# Substitutions in a Minibinder Against a GAF Domain-Containing Protein

The target, a GAF domain-containing protein from Actinomycetota: MTAVYRAPMRSRRDDIDPQASLDRALSVGVVGFGDAGFGERLARRVDRFADIEDGSFVWTRDADGLFWLGRIEGPYRRDDTDEAAAVDLVHVRPCRWLSEPILESDVPAAVLATYARGGRNFQQTHDPDVGPHTERVWDARSDQIS

The starting binder, 63 residues long: DEFDAELREALKRLEEFFLRYYEQRMAGKGLTPEEKEREKEKVFKRYFRHARRLIERMEREAQ

Predicted starting complex, target first:
Amino acid sequence: MTAVYRAPMRSRRDDIDPQASLDRALSVGVVGFGDAGFGERLARRVDRFADIEDGSFVWTRDADGLFWLGRIEGPYRRDDTDEAAAVDLVHVRPCRWLSEPILESDVPAAVLATYARGGRNFQQTHDPDVGPHTERVWDARSDQIS
Amino acid sequence: DEFDAELREALKRLEEFFLRYYEQRMAGKGLTPEEKEREKEKVFKRYFRHARRLIERMEREAQ
């Protein structure tokens, strides 16, 4: 059962454009989160993020409300570049993003529900259908690419 | 030359996505003509923003 995560990639800093973090993630091929707003809990969140199994899926939602699907493909690192800091996206893992958004009708209901509730946390989505559904979406589109 | 072909193909897939997206947003709703026009404008604005972002990403990757 492949794990599925929500990855809002929205900094808790008010001066950062929410779309800017997402644009960097798609451009560079990463997924993650920033330093802001975690306090003492940051170290634990980084440890859990680093322990996520390669091949795990991530769903994100852009500023226009469109959903994107990616797959984690490498180890955790802290990105110390000025560009990463500018958008507060500094705790990252390599992530292969599909080249186009996913129609809402193809997005798992659990993913739609968690994004409808809001929040900025990177979290696992535990619904029993989300894994199989996400795999079907991925397989249908990744086969077309290769 | 191969970059141009890849960019055209990526833009074609994005256009196809937004066409389906537009069709789904128009279907199944009892929208007035004014609401349909407003929704159409939203979809085109989203399409153009995403097309620009795609071009910028691919140009950056090609450097």

The site combines a hydrophobic patch (target Leu66, Pro101, Ile102 and Leu103), an acidic group (Asp23, Asp62 and Asp64) and a helical edge (Leu26, Ser27 and Val28). Binder helix 1 lies against the patch, while helix 2 runs past the aspartates to the edge. Every structure and binding outcome here is predicted from a model of the interface, not measured.

## Round 1: p.Phe17Tyr/p.Tyr21His/p.Arg57Lys

Binder Phe17 spans the hydrophobic patch, Tyr21 rests on target Leu66 and Leu103, and Arg57 lies against target Leu26 and Ser27. Predicted affinity falls sharply, and no reliable pose emerges. More polar rings may suit the patch poorly, but the three effects cannot be separated. The starting sequence remains the working design.

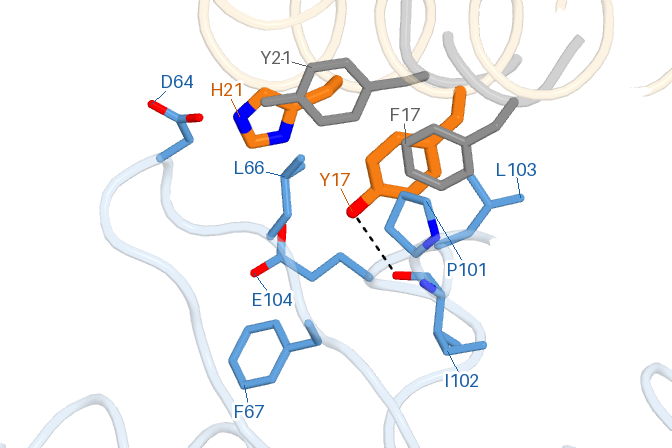
p.Phe17Tyr/p.Tyr21His near target Leu66 and Pro101 to Leu103, with old side chains gray, new ones orange and target residues blue. Here and below, any dashes link polar atoms that lie close in one sampled model; the text counts only contacts that most of the models share.

## Round 2: p.Arg49Gln

Binder Arg49 forms a salt bridge with target Asp64. The substitution is predicted to be strongly deleterious and is discarded. The binder's placement becomes uncertain, probably because neutral glutamine cannot replace the charge pairing.

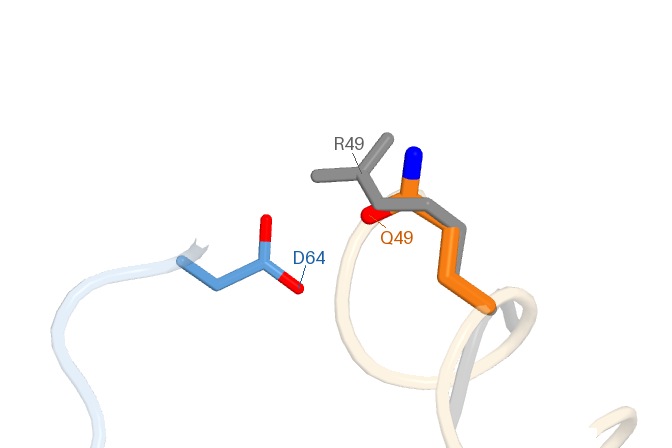
p.Arg49Gln beside target Asp64, overlaid on the earlier pose.

## Round 3: p.Phe17Lys

Binder Phe17 contacts target Leu66, Pro101, Ile102 and Leu103. With lysine, the modelled interaction gets much weaker and lacks a dependable pose. A flexible, charged chain is presumably a poor replacement for a ring covering nonpolar surface, and Phe17 stays.

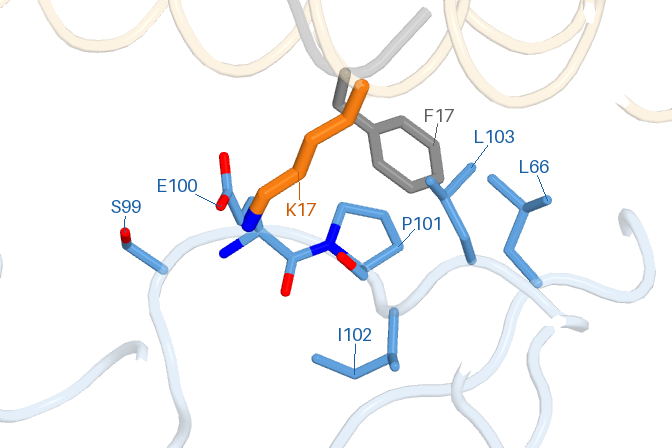
p.Phe17Lys near target Leu66 and Pro101 to Leu103, overlaid on the earlier pose.

## Round 4: p.Arg13Gln/p.Arg20Ser/p.Arg57Glu

Binder Arg13 grazes target Ser99 and Glu100, Arg20 leans on target Leu103, and Arg57 meets the helical edge. The variant underperforms badly in silico and is dropped. No trustworthy geometry results, though losing so much positive charge beside an acidic site is a plausible cause.

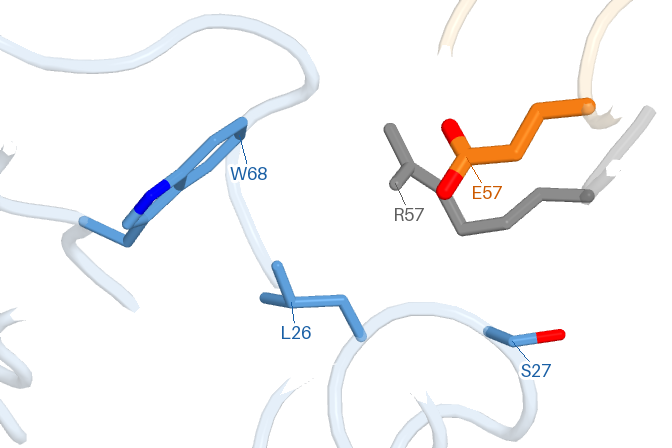
p.Arg57Glu near target Leu26, Ser27 and Trp68.

## Round 5: p.Arg46Gly

Binder Arg46 packs against target Asp64. Glycine is heavily disfavored by the calculation, which finds no convincing pose, so the working design stands. Glycine removes the side-chain packing and may also destabilize helix 2.

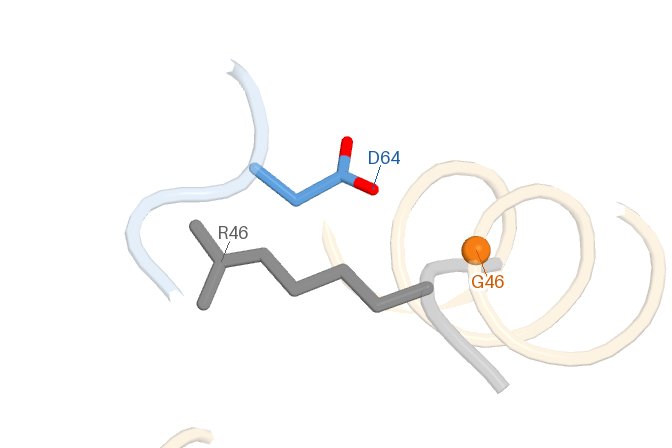
p.Arg46Gly beside target Asp64.

## Round 6: p.Arg38Lys/p.Arg57Glu/p.Arg60Tyr

Binder Arg38 has no lasting target contact, Arg57 touches target Leu26 and Ser27, and Arg60 hydrogen-bonds to that serine. Predicted affinity falls steeply, and the set is rejected. The pose is unresolved. Charge reversal at 57, shared with round 4, is a suspect but is not isolated.

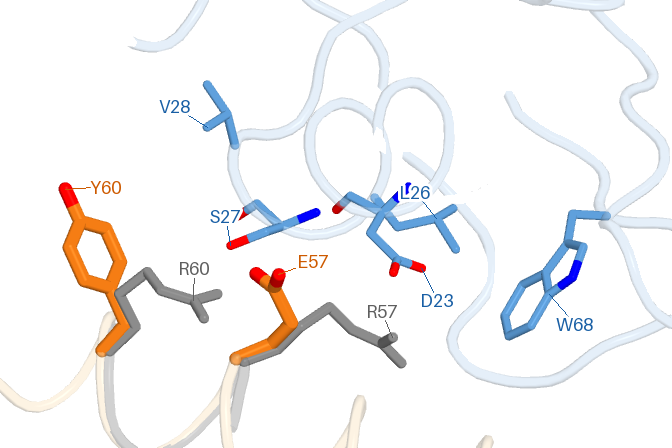
p.Arg57Glu/p.Arg60Tyr near target Asp23 and Leu26 to Val28, overlaid on the earlier pose.

## Round 7: p.Arg53Val/p.Arg57Glu/p.Arg60Ala

Binder Arg53 packs against target Gln19 and forms salt bridges with target Asp23 and Asp64, while Arg57 and Arg60 engage the helical edge. The combination is predicted to be severely deleterious and is not kept. The model cannot place it securely, perhaps because helix 2 loses both reach and charge complementarity.

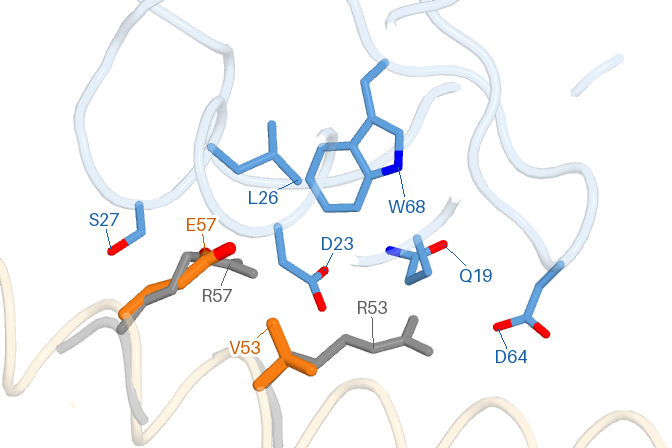
p.Arg53Val/p.Arg57Glu near target Gln19, Asp23, Ser27 and Asp64, overlaid on the earlier pose.

## Round 8: p.Arg13Glu/p.Gln24Tyr/p.Arg49Asn

Binder Arg13 brushes target Ser99 and Glu100, Gln24 touches target Leu103 and hydrogen-bonds to Ser105, and Arg49 pairs with target Asp64. The modelled interaction gets far weaker, leaving the working design unchanged. No credible pose remains. Round 2 suggests that neutralizing position 49 could be enough, although the other substitutions may contribute.

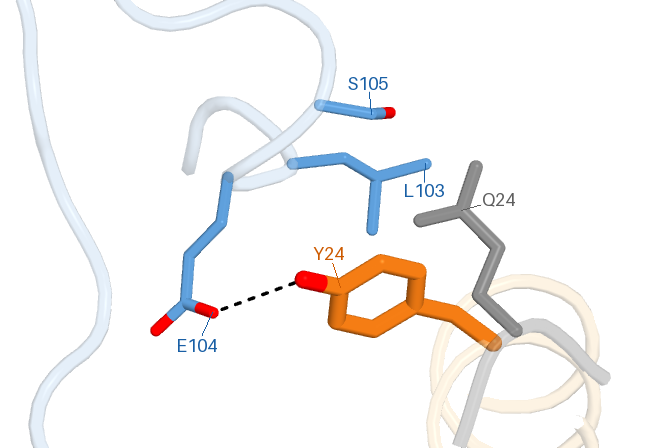
p.Gln24Tyr near target Leu103, Glu104 and Ser105.

## Round 9: p.Arg25Lys

Binder Arg25 makes no persistent contact with the target. Lysine underperforms in silico and is set aside. It makes no steady contact either, but binder His50 loses its packing against target Asp64. The contacts do not reveal how the two changes are linked.

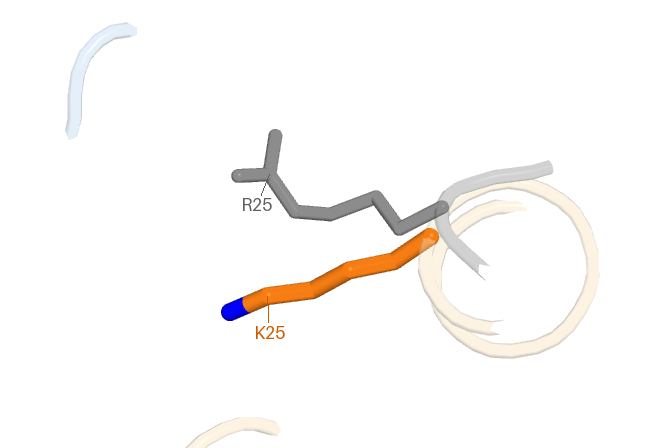
p.Arg25Lys, with no target residue close enough to draw.

## Round 10: p.Ala5Glu/p.Phe44Lys/p.Arg46Met

Binder Ala5 and Phe44 have no steady target partners, whereas Arg46 rests on target Asp64. Predicted affinity rises, and this variant becomes the working design. Met46 retains the Asp64 contact and adds target Leu66, while Glu5 and Lys44 stay outside the interface. Together with the glycine result, this suggests that position 46 needs packing more than charge, though methionine cannot be given sole credit.

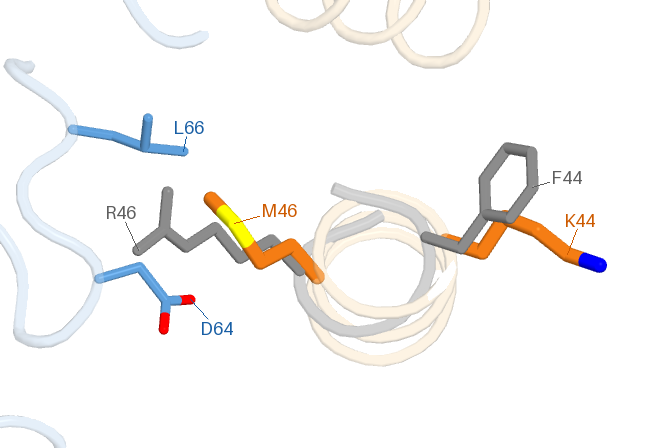
p.Phe44Lys/p.Arg46Met, shown with target Asp64 and Leu66.

## Round 11: p.Glu61Gln

Binder Glu61 only skims target Ser27. Glutamine is favored by the calculation and is carried forward. It hydrogen-bonds to the backbone of Ser27, probably because its amide can donate to a carbonyl oxygen, which a charged carboxylate cannot do.

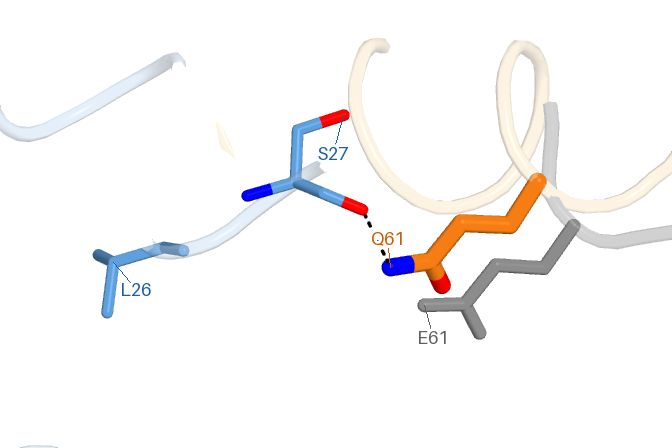
p.Glu61Gln beside target Leu26 and Ser27.

## Round 12: p.Arg13Gln

In the current working design, binder Arg13 packs against target Glu100 and forms a salt bridge with it. The substitution is predicted to be neutral and is not adopted. Gln13 hardly reaches Glu100, but binder Tyr21 and Arg53 gain packing on target Leu103 and Asp23, respectively. The salt bridge may be dispensable, or these gains may offset it.

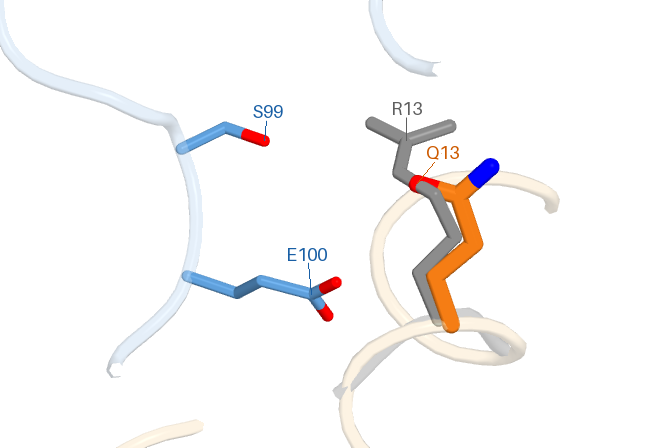
p.Arg13Gln near target Ser99 and Glu100.

## Round 13: p.Leu14Val/p.Phe17Val/p.Arg20Gln

Binder Leu14 lightly touches target Pro101, Phe17 covers the hydrophobic patch, and Arg20 lies on target Leu103. The modelled interaction gets weaker, so none of these is retained. Val17 contacts target Glu100 and Leu103 but loses Leu66, Pro101 and Ile102. Val14 grazes Glu100, and Gln20 keeps Leu103. Elsewhere, binder Arg13 gains a hydrogen bond to target Ser99, and Tyr21 gains packing on Leu103. Reduced coverage of the patch is the likeliest cause, though it is not tested alone.

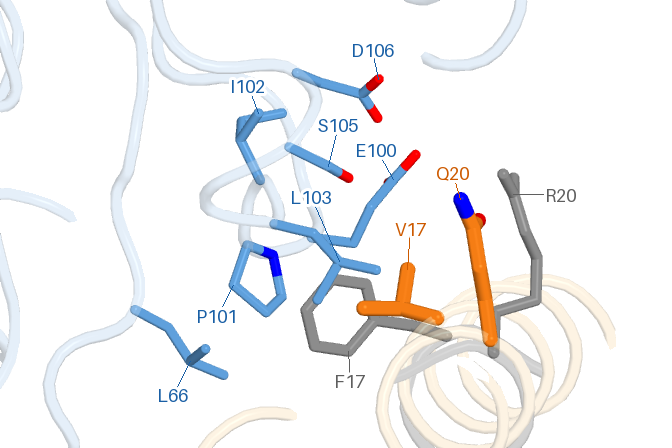
p.Phe17Val/p.Arg20Gln near target Leu66 and Glu100 to Leu103.

## Round 14: p.Arg25Lys

This substitution returns on the updated working design, where binder Arg25 still lacks a steady partner. Predicted affinity is essentially unchanged, and arginine stays. Lysine again makes no lasting contact, so the penalty in round 9 may reflect the earlier background or variation in the modelling.

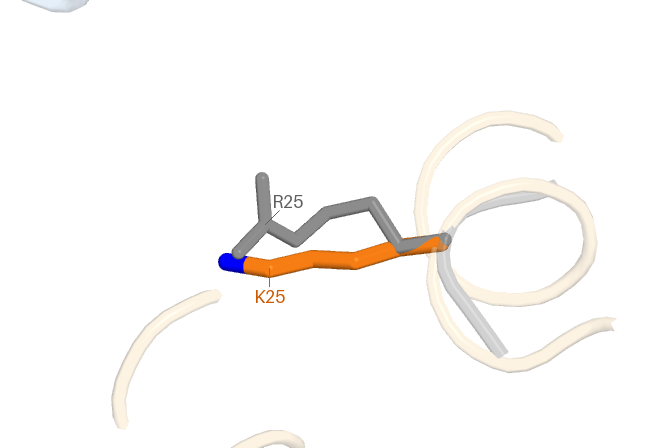
p.Arg25Lys, with no target residue within drawing range.

## Round 15: p.Arg20Met

Binder Arg20 packs against target Leu103. Methionine performs about equally in silico and is not taken up. It preserves the contact, suggesting that arginine serves here mainly through its hydrocarbon stem.

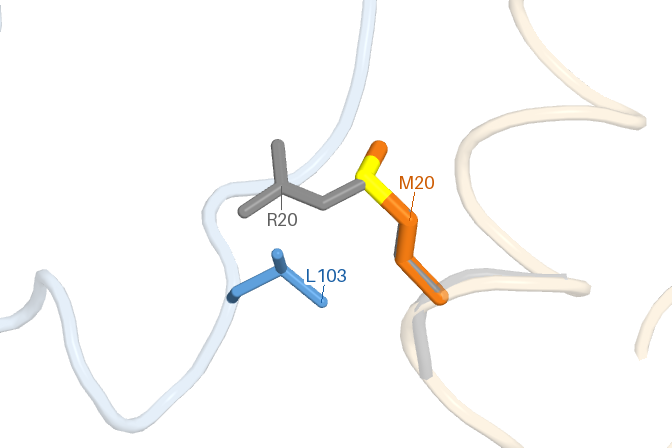
p.Arg20Met beside target Leu103.

## Round 16: p.Arg60Phe

Binder Arg60 hydrogen-bonds to target Ser27. Phenylalanine is predicted to be beneficial and joins the working design. The ring gives up that bond but packs against target Ser27 and Val28, and binder Gln61 gains a hydrogen bond to the backbone of target Leu26. Nonpolar packing probably suits this edge, so the similar tyrosine in round 6 may have been masked by its companion substitutions.

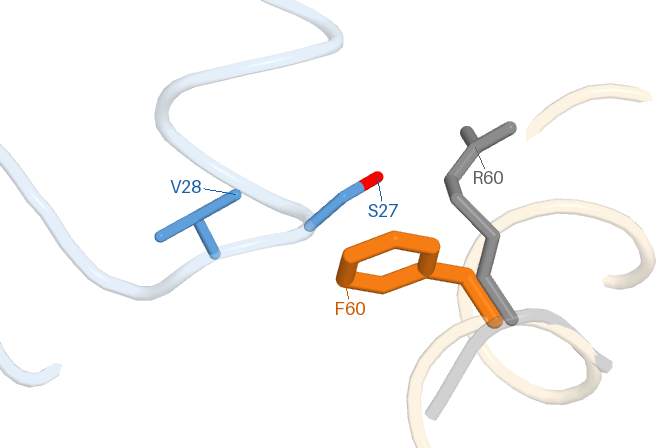
p.Arg60Phe near target Ser27 and Val28.

## What the target wants from a binder

The best design carries p.Ala5Glu/p.Phe44Lys/p.Arg46Met/p.Arg60Phe/p.Glu61Gln. It far outperforms the starting binder in silico and has a confidently modelled interface.

Its sequence: DEFDEELREALKRLEEFFLRYYEQRMAGKGLTPEEKEREKEKVKKMYFRHARRLIERMEFQAQ

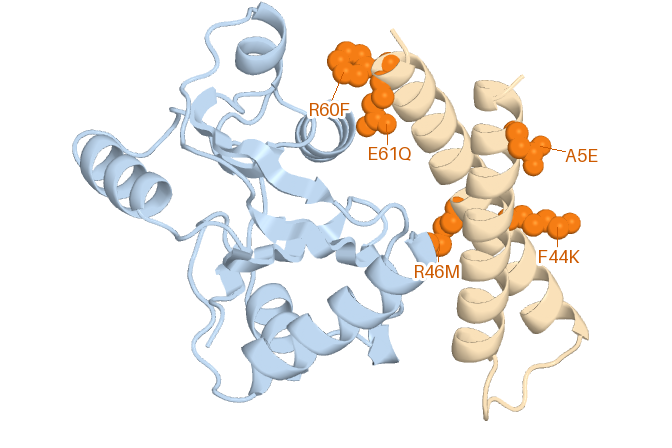
The final complex, with the target pale blue, the binder pale orange and side chains that differ from the start as orange spheres.

At the hydrophobic patch, the predictions favor a large nonpolar ring at binder position 17, supported by Phe18 and Tyr21 on target Leu66. Position 20 accepts arginine or methionine against target Leu103, and Gln24 supplies a hydrogen bond to target Ser105.

At the acidic group, they favor a positive charge at binder position 49 and a long side chain at 46, where methionine reaches target Leu66. Binder His50 hydrogen-bonds to target Asp62 and Asp64, and Arg53 pairs with Asp64, although neither is tested alone. At the helical edge, they favor phenylalanine at 60 and a neutral hydrogen-bond donor at 61.

The calculations argue against lysine at 17, glycine at 46 and loss of the charge at 49. Valine at 17 and glutamate at 57 also warrant caution, though both are disfavored only in combination with other substitutions.